Mutating a minibinder against Oceanotoga thioredoxin

The target was thioredoxin from Oceanotoga, a member of a family of small proteins that reduce disulfide bonds. The binder was a minibinder of 94 residues. Every structure and every effect on binding described here was predicted by computer, not measured.

Target sequence, possibly one domain of the full protein: MNLKYFISENCGVCHAMEPKIKKIAEELKINFEVFEISKNKEISGQLLIFTVPVLILFNDNLEIKRWVRNFSMIELKKYLIDYKSYFI

Starting binder sequence: PFDDEYFENAFEILLFAPLPPRRKRRIAEAIVRALAAKLGIPPDHRVARRARRALRRAARERSEGIAEFRRALASYKGGPAERIGRIAERVARQ

Here is the predicted structure of the unmutated complex.
């Protein structure tokens, strides 16, 4: 399982949310990667990401879910815990 | 939604990302759908069809395709069409 988080340098919401998402990923032992879309045009184009922030959950290279712009950290954590429970 | 940043990023990726033609066509389609939504027109509207053709060309021939895109939008009266056309041209000049 891994989380890919897409941002832009000028996105205040992106930067405010990043440490909160990273903390959740660490607590749940989920890999976490951050992509600046202007520096990562290939993957952004592959995933059709043109606005930020976007967070995507992958499992074995399959997109499971994406969250766009503002989303709740409580709801995010609940989703990730629930999803992991299907594989235990 | 489809604000100026959305179009700027989408045009940058269309014109400059090293992606296969099939992916570039999907990006062009995404831009046209966003454009159509912003203009309040259906995606098969004449302006949208011309824009789609122009953006597919722009992925191969940047200057010519963007010039054609601007011409397609110039036939449609509206502030959003002119603004989106200006964004496309600005990005193409990088």
């Amino acid at each position: 399982m891994n989380l890919k988080y897409f941002i832009s340098e000028n996105c205040g919401v992106c930067h405010a949310m990043e440490p909160k998402i990273k903390k959740i990923a660490e607590e749940l032992k989920i890999n976490f990667e951050v992509f600046e879309i202007s520096k990562n045009k290939e993957i952004s184009g592959q995933l059709l990401i043109f606005t930020v922030p976007v967070l995507i959950l992958f499992n074995d290279n399959l997109e499971i879910k994406r969250w766009v712009r503002n989303f709740s950290m409580i709801e995010l954590k609940k989703y990730l815990i629930d999803y992991k429970s299907y594989f235990i | 939604p489809f604000d100026d940043e959305y179009f700027e990023n989408a045009f940058e990726i269309l014109l400059f990302a090293p992606l296969p033609p099939r992916r570039k066509r999907r990006i062009a389609e995404a831009i046209v759908r966003a454009l159509a939504a912003k203009l309040g027109i259906p995606p098969d509207h004449r302006v949208a069809r011309r824009a789609r053709r122009a953006l597919r060309r722009a992925a191969r021939e940047r200057s010519e395709g963007i010039a054609e895109f601007r011409r397609a939008l110039a036939s449609y009266k509206g502030g959003p069409a002119e603004r989106i056309g200006r964004i496309a041209e600005r990005v193409a000049r990088q």

The site combined a helical part of the target (I37, K41, E42, S44, G45 and Q46) with the following loop, which carried F50 and T51. From the binder's first helix, Y6, N9, A10 and I13 gathered around target F50, while E12 and I13 met target K41. Binder loop residues A17, P18 and L19 ran along the helical part. From the binder's second helix, R23 reached target G45 and Q46, and I27 lay against target G45 and F50. This design served as the first running best.

1. N9Q+L19F ranked far lower than the running best and was not kept. Binder N9 had rested against target I37 and F50 and hydrogen bonded to the F50 backbone, while binder L19 had covered target E42, G45 and Q46. The mutant could not be placed reliably on the target, so its contacts were unknown. Glutamine holds its amide one carbon farther out than asparagine, and phenylalanine is bulkier than leucine. Either could have spoiled a close fit.

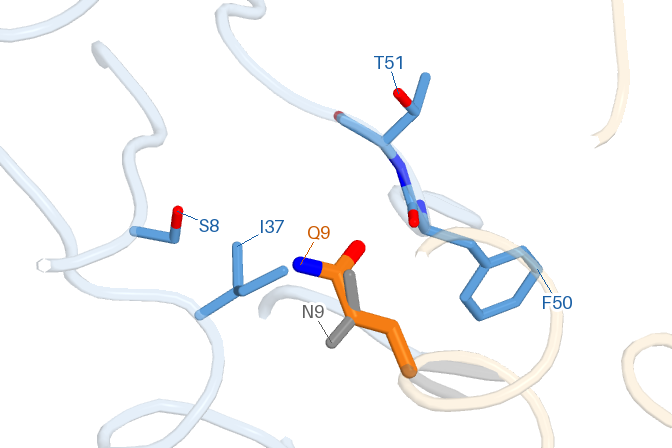
Binder N9Q near target S8, I37, F50 and T51, with the mutant laid onto the earlier pose, the old side chain gray, the new one orange and target residues blue. Here and below, any dashes link polar atoms that lie close in one sampled model; a bond that most other predictions lack is treated as absent in the text.

2. P18K left the modelled interaction essentially unchanged. The proline in the binder's loop had touched target E42. Lysine kept that contact and added a hydrogen bond to E42 through its own backbone, which, unlike proline's, has an NH to donate. Binder F16 also came against target K41. These additions brought no evident net benefit, perhaps because the loop gave up proline's rigidity, and P18 was retained.

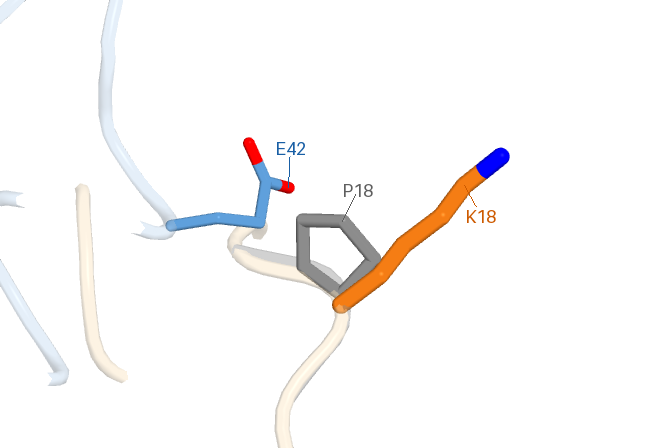
Binder P18K beside target E42.

3. With F16W, the modelled interaction got weaker. Neither the phenylalanine nor the larger tryptophan made a consistent contact with the target from this position at the end of the binder's first helix. The contacts did not explain the loss, and F16 stayed.

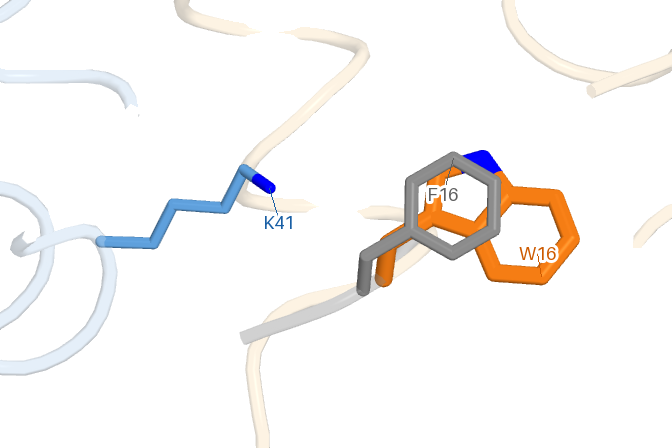
Binder F16W with target K41.

4. The double mutant E12Q+I13T ranked much lower and was set aside. In the binder's first helix, E12 had lain against target K41, and I13 had spanned target K41, S44 and F50. No dependable arrangement of the complex emerged for the mutant. Glutamine removed a negative charge beside a lysine, and threonine put a smaller, polar group beside an aromatic ring. Both were plausible costs, but their shares could not be separated.

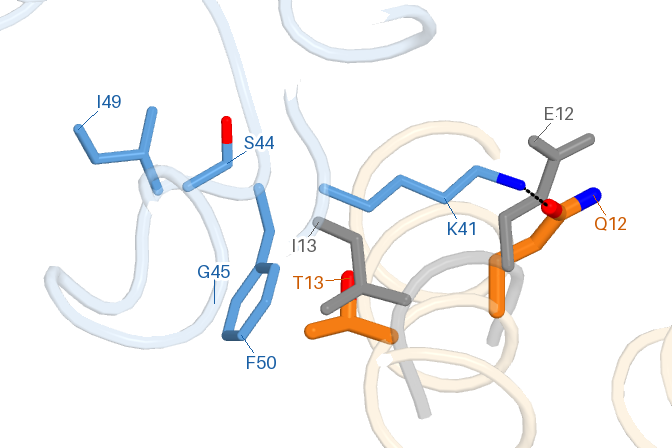
Binder E12Q+I13T with target K41, S44, G45, I49 and F50.

5. A10V+L19G greatly weakened the modelled interaction, and neither mutation was carried forward. Binder A10 had faced target F50 from the first helix, and binder L19 had lain across target E42, G45 and Q46. The mutant's position on the target was uncertain. Valine may have crowded the ring of F50, while glycine removed the whole leucine side chain and may have loosened the binder's loop.

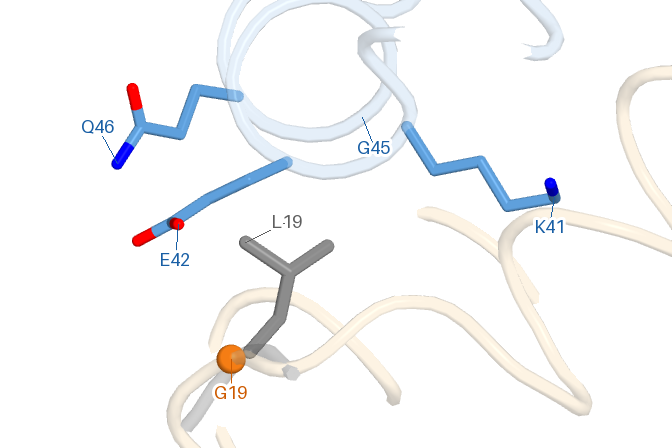
Binder L19G laid onto the earlier pose, near target K41, E42, G45 and Q46.

6. N9V ranked lower than the running best. Valine in the binder's first helix still touched target I37 and F50, but it could not reproduce asparagine's hydrogen bond to the F50 backbone. That bond was the likeliest reason for the difference, and N9 was kept. Even among hydrophobic side chains, an exposed backbone group can make a polar residue the better partner.

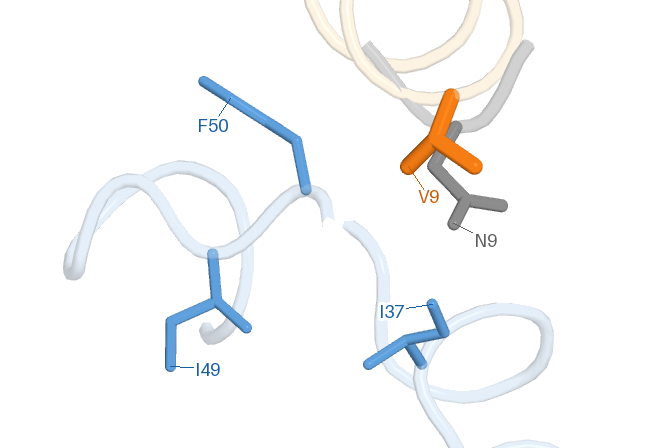
Binder N9V among target I37, I49 and F50.

7. The modelled interaction got far weaker with A10G+I27L, and the running best stood. Binder A10 and I27 had approached target F50 from different helices, with I27 also meeting target G45. The mutant gave no trustworthy binding geometry. Glycine lacks alanine's methyl group and tends to destabilize helices, whereas leucine keeps isoleucine's size but branches at a different carbon. Either might have disturbed the surface that received F50.

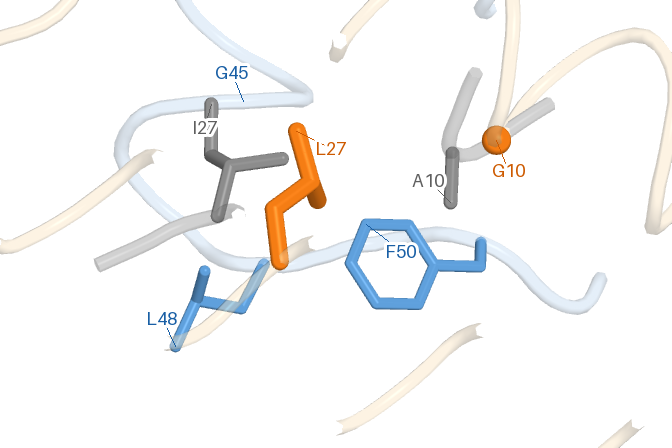
Binder A10G+I27L with target G45, L48 and F50.

8. E5Y made the modelled interaction weaker. Near the start of the binder's first helix, E5 had only grazed target S8, F50 and V52. Tyrosine engaged the target more fully, hydrogen bonding to S8 and lying against T51 and V52. These new contacts did not account for the decline, though the loss of the negative charge may have mattered. The mutation was dropped.

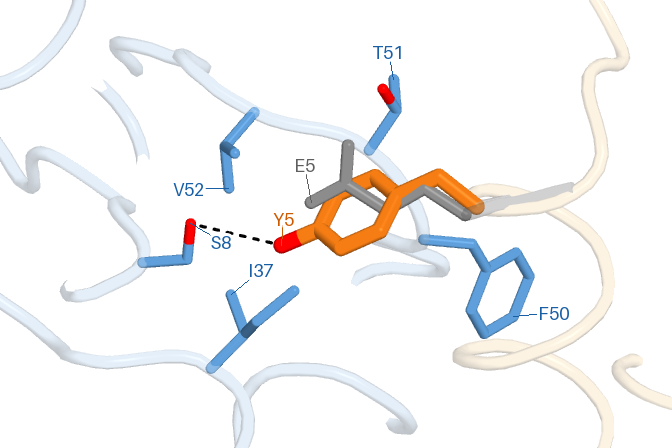
Binder E5Y near target S8, I37, F50, T51 and V52.

9. I27E+A30R ranked far below the running best and was discarded. Both positions were in the binder's second helix, where I27 had pressed against target G45 and F50, and A30 had just reached F50. Where the mutant would sit could not be established. Charged groups are costly to remove from water, so placing them beside this nonpolar patch was probably unfavorable, although neither mutation was tested alone.

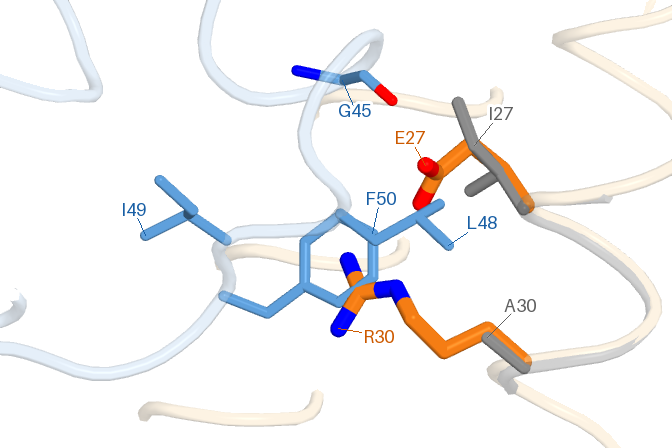
Binder I27E+A30R laid onto the earlier pose, with target G45, L48, I49 and F50.

10. Y6H+A17L gave a much weaker modelled interaction. Binder Y6, in the first helix, had leaned on target F50 and T51, and binder A17, in the loop, had touched target K41. The mutant had no well-defined placement. Histidine offered a smaller, more polar ring, and leucine may have needed more room than the alanine position allowed. Both original residues were retained.

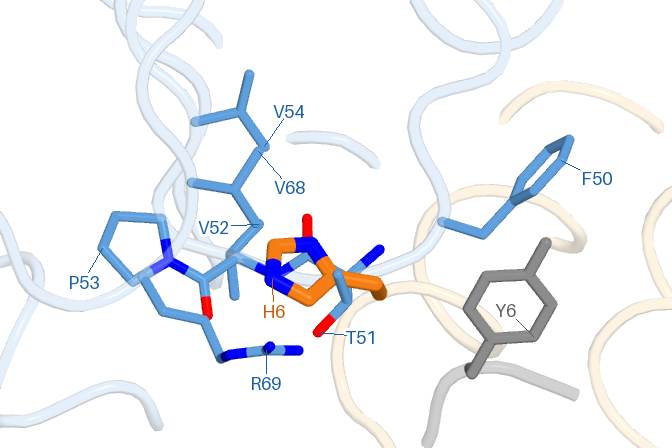
Binder Y6H laid onto the earlier pose, near target residues including F50, T51, V52 and R69.

11. L19Y ranked far lower and was not adopted. Leucine in the binder's loop had fitted over target E42, G45 and Q46, whereas the tyrosine mutant could not be positioned with any certainty. Because glycine has no side chain, G45 presumably left a shallow hollow on the target helix. Leucine may have suited that hollow better than a long, rigid ring did.

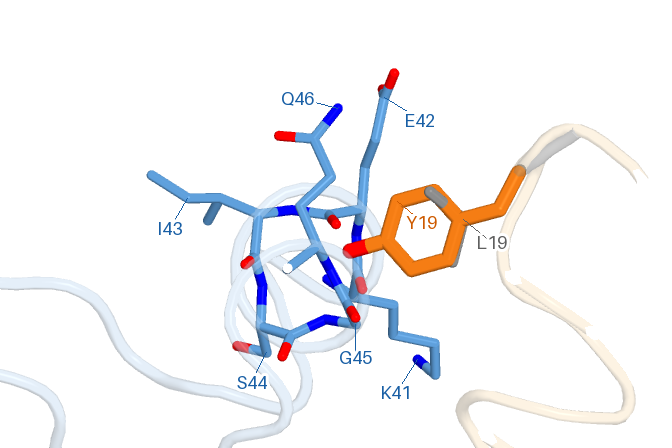
Binder L19Y laid onto the earlier pose, alongside target K41 through Q46.

12. N9I+A17N ranked lower, leaving the running best in place. Binder N9 had contacted target I37 and F50, and binder A17 had contacted target K41. The mutant was modelled in a different pose, with binder I9 against target Y79, D82 and Y86, and binder N17 hydrogen bonded to the backbone of target I64. As in N9V, the side chain that bonded to the F50 backbone was gone, which may have made the original site less attractive. The move could not be assigned to either mutation alone.

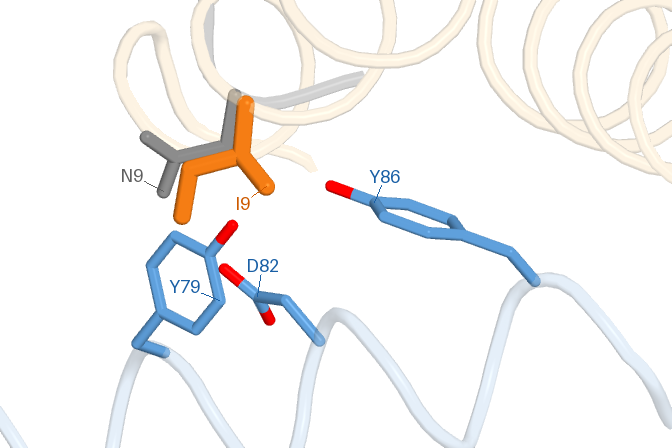
Binder N9I near target Y79, D82 and Y86, with the old binder laid onto the mutant's pose.

13. The charge reversal E5K weakened the modelled interaction and was rejected. Binder E5 had made glancing contact with target S8, F50 and V52, and lysine only brushed F50. Such light contacts explained little. Since tyrosine had also fared worse here, glutamate may have helped through its charge, which is generally favorable near the amino end of a helix.

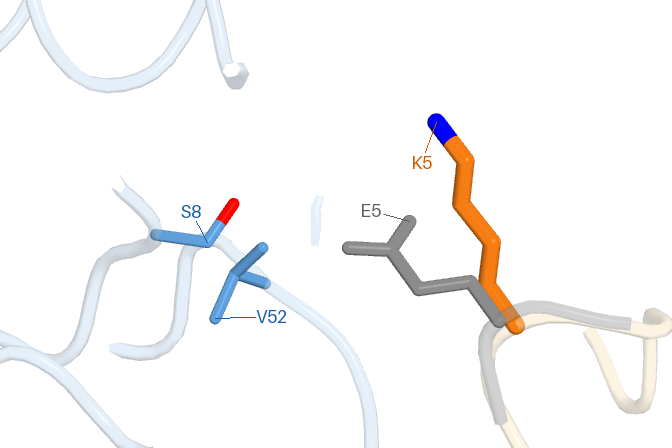
Binder E5K with target S8 and V52.

14. Y6I ranked much lower, so Y6 stayed. The tyrosine in the binder's first helix had met target F50 and T51, and with isoleucine no reliable complex was predicted. Hydrophobic character alone was evidently insufficient. The position seemed to need a broad aromatic face or tyrosine's reach, a reading also consistent with the mutant that contained Y6H.

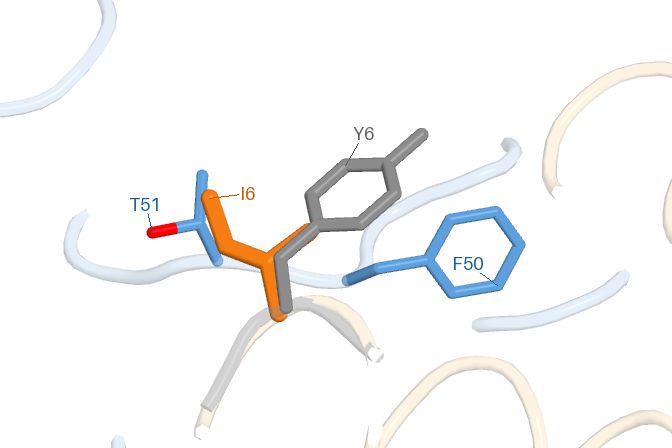
Binder Y6I laid onto the earlier pose, beside target F50 and T51.

15. With L19R, the modelled interaction got far weaker, and leucine was retained. Binder L19 had touched target E42 as well as G45 and Q46, so arginine might in principle have found an acidic partner, but the mutant had no convincing placement. Phenylalanine and glycine had appeared here in double mutants, and tyrosine and arginine alone, always with large losses. Together they suggested a need for a medium-sized aliphatic side chain.

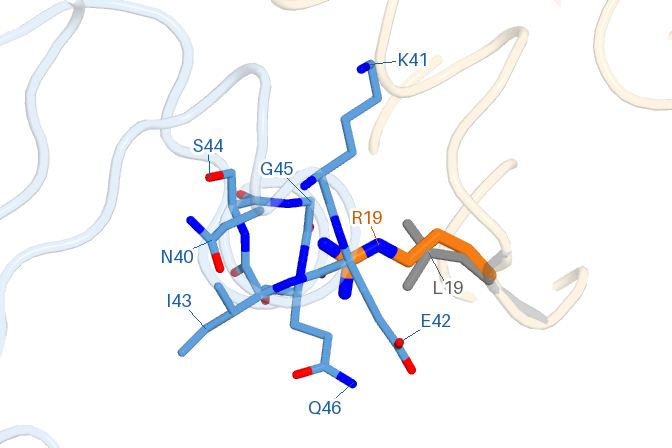
Binder L19R laid onto the earlier pose, alongside target N40 through Q46.

16. A10R+A17Q ranked far lower and was not carried forward. Binder A10 had sat against target F50, and binder A17 against target K41. The predicted complex was too uncertain to reveal new contacts. Long polar side chains may have held apart surfaces that alanine let close together. Every mutant altering either alanine had lost ground, but each contained a second mutation, so the case for small residues remained indirect.

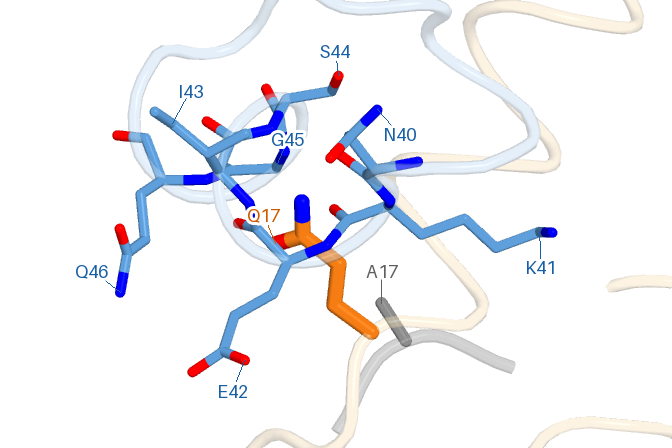
Binder A17Q laid onto the earlier pose, near target N40 through Q46.

17. R23T made the modelled interaction stronger, and this mutant became the running best. In the binder's second helix, R23 had lain against target G45 and Q46 and hydrogen bonded to the Q46 backbone. Threonine only skimmed those residues, but binder R26, about a helical turn away, now bonded to the Q46 backbone instead. Binder I13 also lost its contact with target S44. The shorter side chain may have made room for a better-placed arginine, in which case the benefit came through a neighbor of the mutated residue.

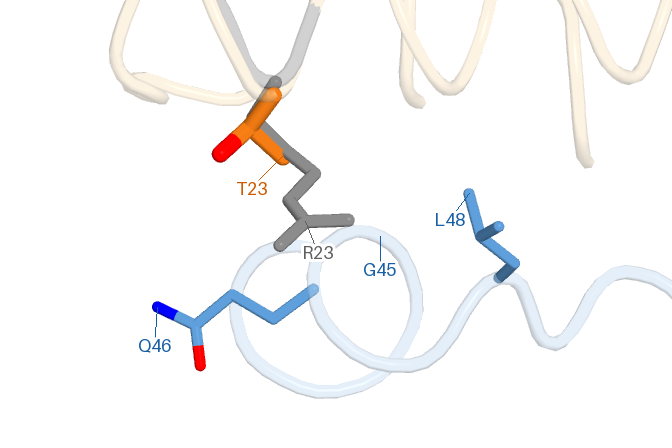
Binder R23T with target G45, Q46 and L48.

18. P1Q+E12D, added to R23T, ranked higher than the running best, and both mutations were kept. At the binder's amino terminus, P1 had hydrogen bonded through its backbone to target R69, whereas glutamine made only a marginal contact there. In the first helix, D12 preserved the close contact and salt bridge that E12 made with target K41 in the running best. Aspartate may have held that charge pair with a less flexible side chain, but the contacts did not clearly explain the gain, and neither mutation could be credited alone.

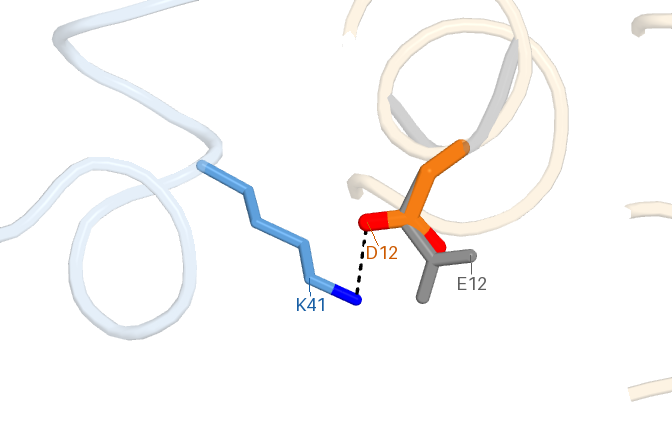
Binder E12D beside target K41.

The best design overall carried P1Q+E12D+R23T. It ranked far higher than the starting design, and its interface was predicted with confidence.

Final binder sequence: QFDDEYFENAFDILLFAPLPPRTKRRIAEAIVRALAAKLGIPPDHRVARRARRALRRAARERSEGIAEFRRALASYKGGPAERIGRIAERVARQ

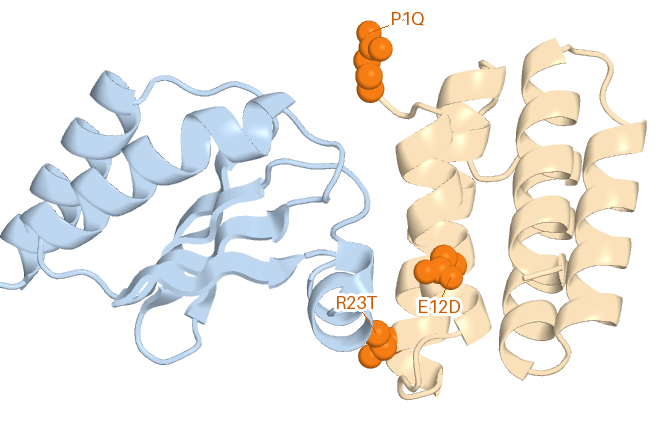
The whole final complex, with the target pale blue, the binder pale orange and the side chains changed by P1Q+E12D+R23T as orange spheres.

The predictions favored a binder that enclosed target F50 and covered target G45 with closely fitted, largely nonpolar side chains. The clearest preferences were for tyrosine at binder position 6 and leucine at 19, where single replacements caused large losses. Double mutants suggested, less directly, isoleucine at 13 and 27 and small residues at 10 and 17.

Around that core, the predictions favored binder N9 bonding to the target F50 backbone, an acidic residue at 12 facing target K41, and the short threonine at 23, with binder R26 reaching the target Q46 backbone and L48. Binder position 18 tolerated lysine, while E5 and F16 were better left alone despite having little contact. The changes to avoid, on these predictions, were charges beside the nonpolar patch, extra bulk at close-fitting positions, and the loss of a hydrogen bond to target F50 in exchange for a hydrophobic side chain.